# Changing a nanobody against a carp snake toxin-like protein

The target is a snake toxin/toxin-like domain-containing protein from the carp Cyprinus carpio, and the binder is a 117-residue nanobody.

Target sequence: MGTLSNLLFLLLTVHSVNALKCYVCGSATTNQECNKSEQDCQAPLDTCMTTVGTLGGFTAISKTCSNSKLCTSAAAIASVDNNGNGVQVIIK

Starting design: QVQLQESGGGLVQAGGSLRLSCAASGSISSDYALGWYRQAPGKQRELVAVIFRGKTYYADSVKGRFTISRDNAKNTVYLQMDSLRPEDTAVYYCNARRLVDIRKQYWGQGTQVTVSS

Predicted structure:
């Protein structure tokens, strides 16, 4: 009759989840400007995502709470050309 | 959703001028970079000029001859093209994009500019 004890142990271990803190900014030109506001991420968001866009020497930065699935999808379509134009996704 | 419509293309003699217009169907927030690209036959589409939050960028091949500007009241972006050369012959496309979101960008259908020698 160890099955009930194992289930209770599993439920107790899942109960302890720490909130992730991420910077949140919609569009900023520097990290300093972008890093003015932090938020605790609401579950199930478990990843901080940074997006850096560059076009013609202009740079913009966005940061948000996200999850690994969305970050992987965004990183897969992100690209930067030989002139440095495009989008990069950074995952932490 | 934003729709972009170019106008002002045509045939012009070398040394002449044209003004392209790009009208937007909706409000474009300051997060968007507005720009002009061009594509000559058999070549890749290339960036010509960008305006972003009041600052401008020009490709080296057009610097000093082309001027990008924006009229927020008319929701319109312009490309003034002066001292035109035969190598400026291309289809010119208007583009609006957020720098941080490659998936949210809008293209016009293009307008032909032909510069005869």
């Amino acid at each position: 009759m160890g099955t009930l004890s194992n289930l209770l142990f599993l439920l107790l271990t899942v109960h302890s989840v720490n909130a992730l803190k991420c910077y949140v900014c919609g569009s900023a030109t520097t990290n300093q400007e972008c890093n003015k506001s932090e938020q605790d991420c609401q579950a199930p968001l478990d990843t901080c995502m940074t997006t850096v866009g560059t076009l013609g020497g202009f740079t913009a930065i966005s940061k948000t709470c996200s999850n690994s699935k969305l970050c992987t999808s965004a990183a897969a379509i992100a690209s930067v050309d030989n002139n440095g134009n495009g989008v990069q996704v950074i995952i932490k | 959703q934003v729709q972009l419509q170019e106008s002002g293309g045509g045939l012009v003699q070398a040394g002449g001028s044209l003004r392209l217009s790009c009208a937007a169907s909706g409000s474009i927030s300051s997060d968007y970079a507005l720009g002009w690209y061009r594509q000559a036959p058999g070549k890749q589409r290339e960036l010509v000029a960008v305006i972003f939050r009041g600052k401008t960028y020009y490709a080296d091949s057009v610097k000093g001859r082309f001027t990008i500007s924006r009229d927020n009241a008319k929701n319109t972006v312009y490309l003034q093209m002066d001292s035109l050369r035969p190598e400026d012959t291309a289809v010119y496309y208007c583009n609006a994009r957020r720098l941080v979101d490659i998936r949210k960008q809008y293209w016009g259908q293009g307008t032909q500019v032909t510069v005869s020698s």

Numbering runs sequentially along each chain, without an antibody scheme. All structures and outcomes here are computed, and none has been confirmed by experiment.

The starting design sits mainly on CDR2 and CDR3. Its V50, F52, K55 and Y57 gather around the target's F58, while L47, V50 and R97 meet the target's L55. In CDR3, L99 and V100 lie across the target's strands, and I102 and R103 reach its helical I77. Each variant is built on the best design so far, called the reference.

## D31→F + V100→T

Is D31→F + V100→T neutral for binding?

No, it is predicted to be detrimental. In the reference, CDR1's D31 grazes target S27, and V100 rests against target T51, A60, I61 and S62. The variant adds bulk at the first site and polarity at the second, but cannot be placed reliably, so the cause stays open.

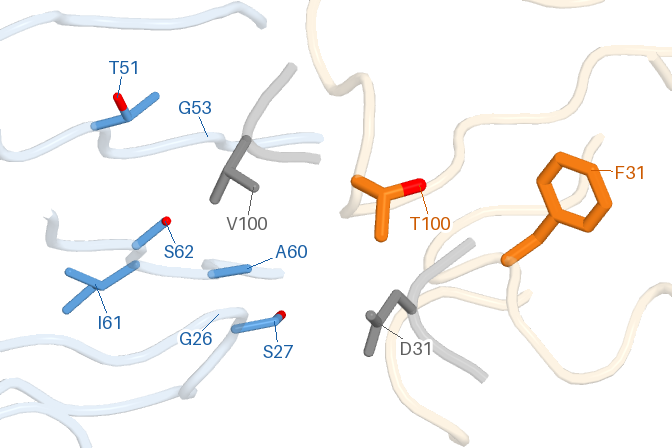
D31→F + V100→T laid onto the earlier pose near target S27, T51 and A60, with old side chains gray, new ones orange and target residues blue. These views use one predicted model apiece and draw its polar contacts as dashes; the text goes by what most predictions agree on, which may be fewer bonds.

## Y57→Q + L99→F

How does Y57→Q + L99→F fare against the reference?

It fares worse in the prediction, with no dependable pose. Y57 normally covers target G56 and F58, and L99 fits among target G53, L55 and F58 to A60. Losing one ring or crowding in another could each be responsible.

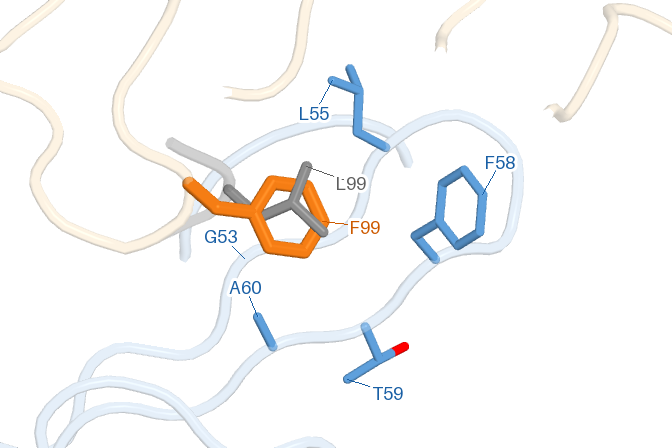
L99→F beside target G53, L55, F58 and A60.

## I102→P

Following I102→P, how does binding compare?

The variant is predicted to bind better and becomes the reference. Isoleucine touches target I77 and V87, whereas proline keeps only V87; L99 also loses target T59, and V100 loses target T51. Contacts do not explain the gain, though proline may hold CDR3 in a favorable bend.

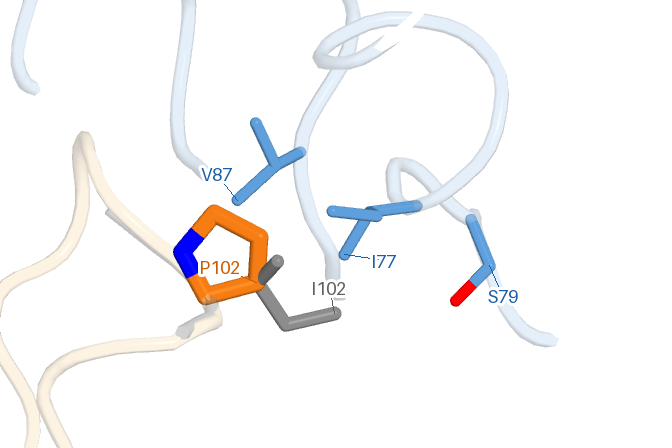
I102→P beside target I77 and V87.

## R53→Q + L99→N

Does R53→Q + L99→N leave binding unchanged?

No, it is predicted to be strongly detrimental, and its pose is uncertain. CDR2's R53 only brushes target S27 and T29, while L99 sits among target L55, F58 and A60. A polar amide plausibly suits that greasy patch poorly, although neither change is tested alone.

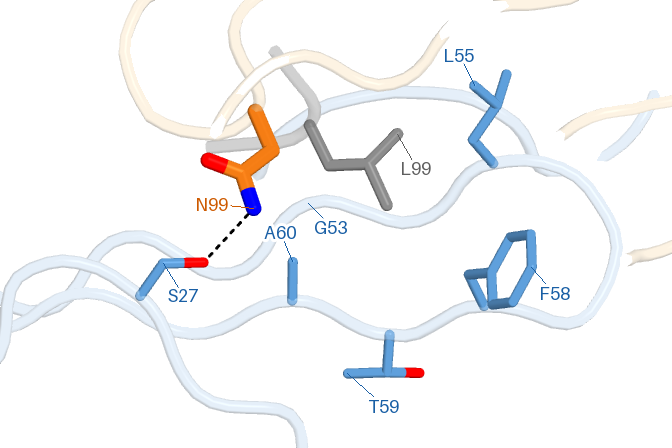
L99→N beside target L55, F58 and A60.

## V50→W

How does V50→W fare against the target?

It is expected to fare worse than the reference. The compact valine nestles against target L55 and F58. Tryptophan yields no reliable pose, perhaps because its double ring cannot fit there.

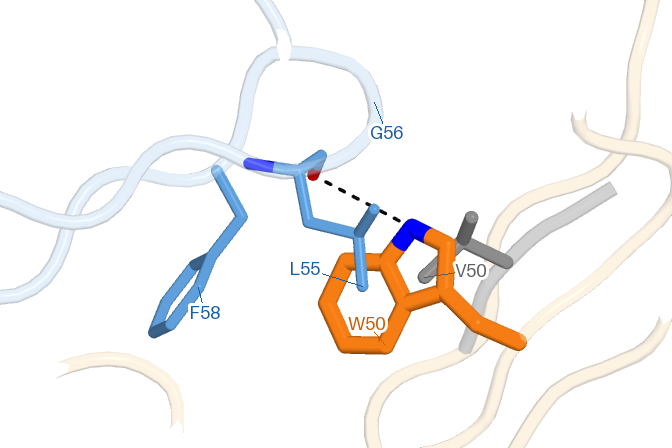
V50→W beside target L55 and F58.

## F52→W + R98→S

After F52→W + R98→S, how does the binder compare?

It is predicted to bind far better, and both changes are carried forward. F52 meets only target F58, but the broader tryptophan also reaches target T29 and A60. Serine gives up R98's hydrogen bond to the backbone of target G26 and just grazes target V87.

Elsewhere, D31 and R53 gain hydrogen bonds to target S27. L99 trades its packing on target G53 and F58 for a backbone-to-backbone hydrogen bond with that glycine. The interface seems to reseat, and the credit belongs to the pair.

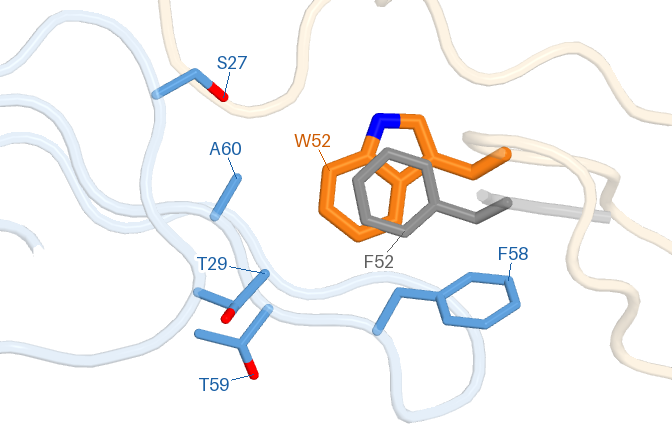
F52→W beside target T29, F58 and A60.

## Y57→R

Is Y57→R a neutral change?

Yes, it is predicted to be about neutral, and the reference keeps tyrosine. Both side chains lie against target G56 and F58, suggesting that arginine's long stem and flat tip can stand in for a ring.

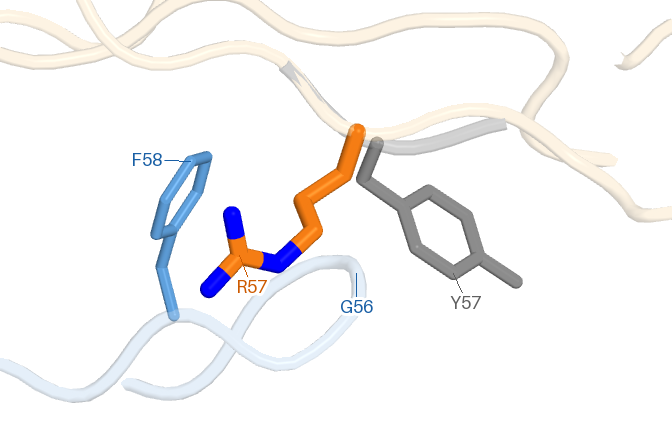
Y57→R beside target G56 and F58.

## V50→A + V100→T

How does V50→A + V100→T measure up to the reference?

It fares about equally in the prediction and is not adopted. Alanine keeps target L55 but loses F58. Threonine keeps target A60 and S62, loses I61, and gains a backbone hydrogen bond with target T51. D31's bond to target S27 disappears, and L99's packing shifts from target L55 to G53. Gains and losses may cancel.

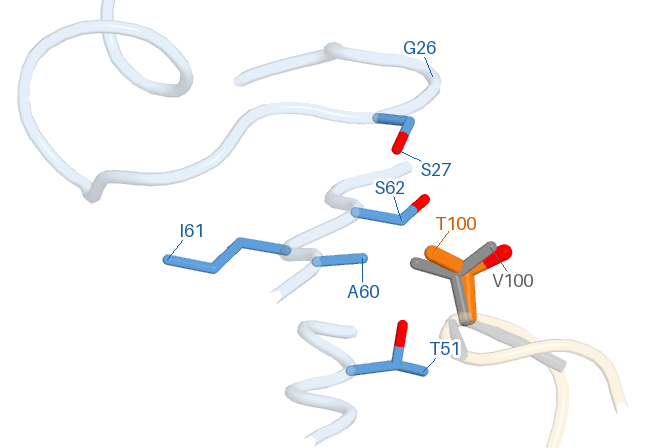
V100→T beside target T51, A60 and S62.

## K55→L

With K55→L, how does binding compare?

The variant is predicted to bind far worse than the reference. Both lysine and leucine touch target F58, so the contacts leave the drop unexplained. Lysine's reach, or its positive charge near the aromatic ring, may matter.

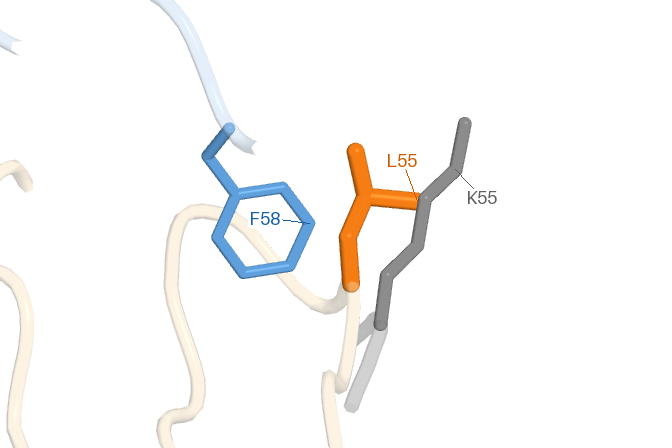
K55→L beside target F58.

## W52→H + Y57→V

Is W52→H + Y57→V neutral as far as binding goes?

No, the prediction is strongly unfavorable, with no settled pose. W52 spans target T29, F58 and A60, and Y57 covers target G56 and F58. Shrinking both probably strips away much of the cover around that phenylalanine.

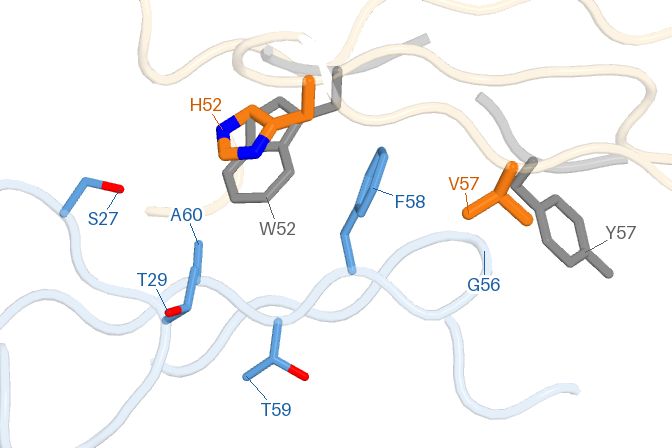
W52→H + Y57→V near target T29, G56, F58 and A60.

## R53→G + L99→M

How does R53→G + L99→M fare?

It is predicted to fare worse than the reference. Methionine retains leucine's backbone bond with target G53 and its packing on target L55 and A60, adding T54 and F58. However, the new glycine makes no lasting contact, and the hydrogen bonds from both R53 and D31 to target S27 vanish. That loss may outweigh the extra packing.

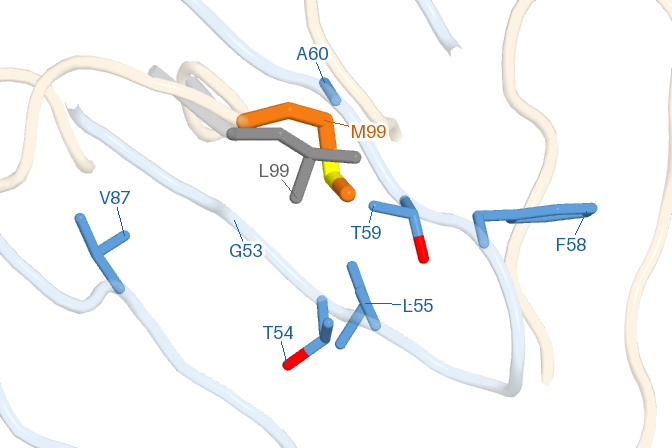
L99→M beside target G53, T54, L55, F58 and A60.

## T56→S + R103→Y

Following T56→S + R103→Y, how does the binder compare?

It is expected to bind better and becomes the reference. CDR2 position 56 only skims target F58 with either residue. R103 simply leans on target I77, whereas tyrosine rests on target A74 and I77 and hydrogen-bonds to the backbone of target S73 and A74. This fuller grip on the helix is the likelier explanation, though it is not isolated.

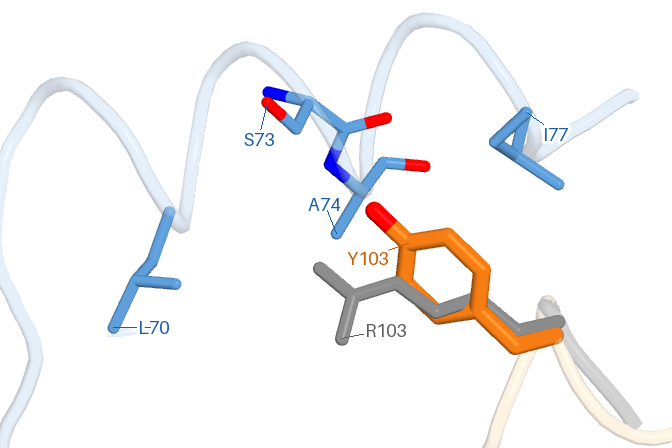
R103→Y beside target S73, A74 and I77.

## A33→V + V100→A

Does A33→V + V100→A leave binding as it is?

No, it is predicted to be strongly detrimental, and no clear pose emerges. CDR1's A33 scarcely meets target L55, while V100 lies on target A60, I61 and S62. Crowding at the first site, a gap at the second, or both could be the cause.

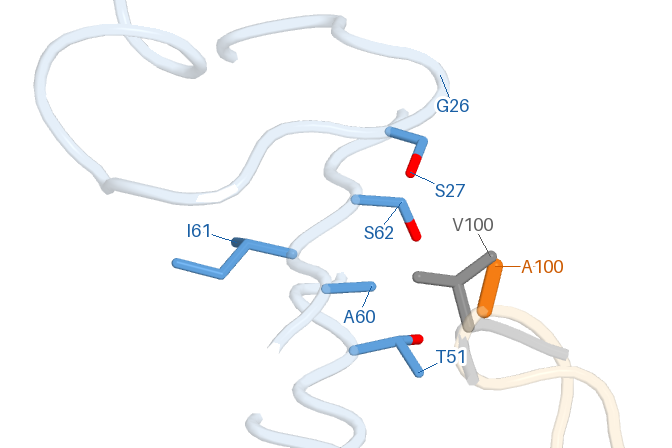
V100→A beside target A60, I61 and S62.

## P102→Y

How does P102→Y fare against the reference?

It fares far worse in the prediction. Proline by now tucks against target A74, A78 and V87; tyrosine touches I77 and V87 instead. L99 regains target F58 but loses its backbone bond with target G53, and Y103 loses its packing on target A74. The disturbance appears to spread along CDR3.

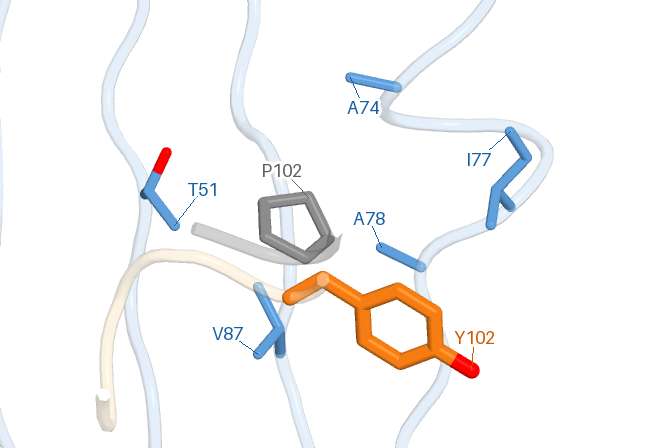
P102→Y beside target A74, I77, A78 and V87.

## A33→I

After A33→I, how does binding compare?

The variant is predicted to bind far worse. Isoleucine reaches target L55 and F58, where alanine only grazes the leucine. But L47 and L99 lose target L55, and W52 loses target T29. The added bulk seems to displace more useful contacts than it makes.

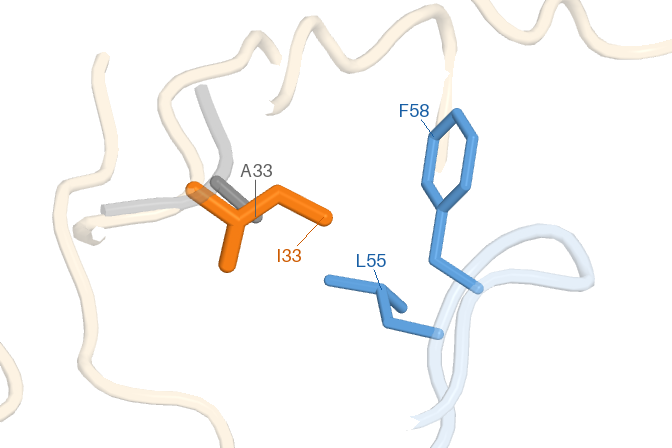
A33→I beside target L55 and F58.

## R97→L + L99→S

Is R97→L + L99→S neutral for binding?

No, it is predicted to be much worse and cannot be placed with confidence. Both original CDR3 residues press on target L55, and L99 also meets target A60 and bonds to the backbone of target G53. Shorter side chains may leave this patch uncovered, though their separate effects are unknown.

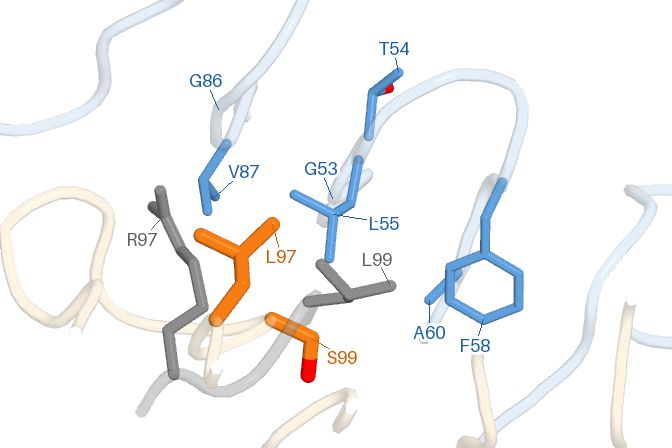
R97→L + L99→S near target G53, L55 and A60.

## Y32→N

How does Y32→N fare against the target?

It is predicted to fare about equally, so the reference stands. Neither residue at this CDR1 position holds a steady contact, which probably explains the tolerance. V100 gains a backbone hydrogen bond with target T51, without evident benefit.

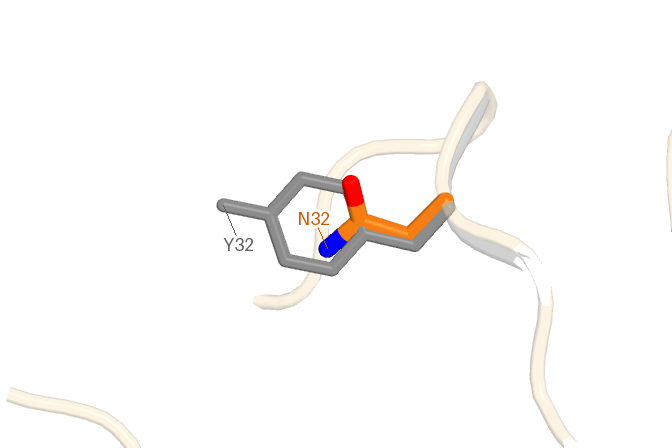
Y32→N, with no target residue close enough to be drawn.

## P102→N

Following P102→N, how does the binder compare?

It is predicted to bind far worse than the reference. Asparagine keeps target V87 but loses A74 and A78. As with tyrosine here, L99 gains target F58 and loses its backbone bond with target G53, while Y103 stops packing on target A74. Such different replacements causing the same shifts suggests that proline shapes the loop.

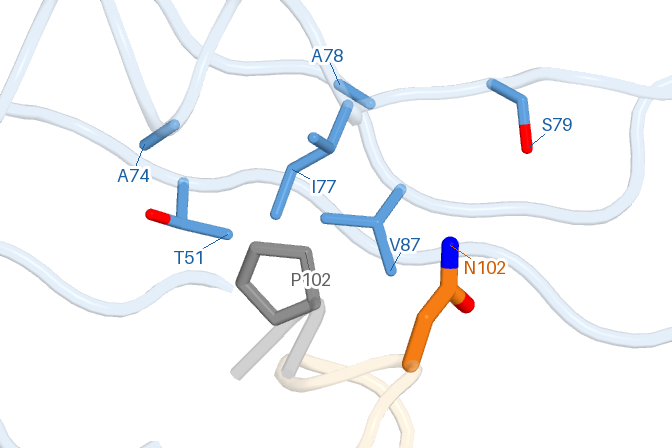
P102→N beside target A74, A78 and V87.

## What this target wants from a binder

The best design carries F52→W + T56→S + R98→S + I102→P + R103→Y. It is predicted to bind far better than the starting design, with moderate confidence in the modelled interface.

Final design: QVQLQESGGGLVQAGGSLRLSCAASGSISSDYALGWYRQAPGKQRELVAVIWRGKSYYADSVKGRFTISRDNAKNTVYLQMDSLRPEDTAVYYCNARSLVDPYKQYWGQGTQVTVSS

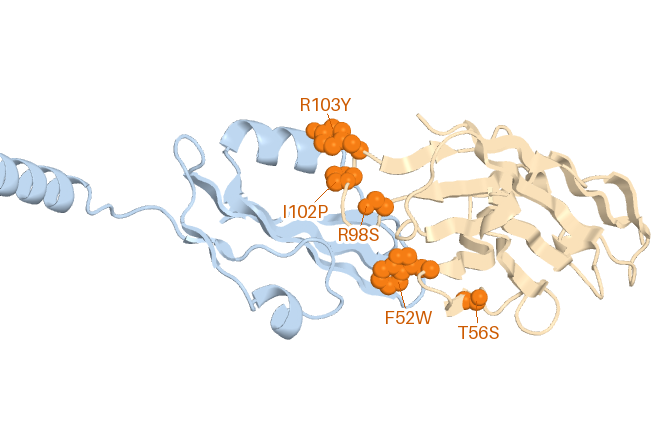
The whole final complex, with the target pale blue, the binder pale orange and the side chains that differ from the start as orange spheres.

The predictions favor close cover of the target's L55, F58 and A60. On the binder, that means a broad ring at 52 (introduced with S98), lysine over leucine at 55, tyrosine or arginine at 57, and small residues at 33 and 50. Leucine at 99 is favored too, although its replacements all come with a second change. Valine at 100 covers the adjoining strand, and the similarly shaped threonine is tolerated alongside A50.

At the edges, the favored design has D31 and R53 hydrogen-bonding to target S27, proline at 102 to set CDR3 against the target, and a tyrosine at 103 that offers the helix both a ring and a hydroxyl.

The predictions argue against bulk at 33 or 50, shrinking 52 and 57 together, and replacing P102. An added contact offers little when it dislodges those already in place.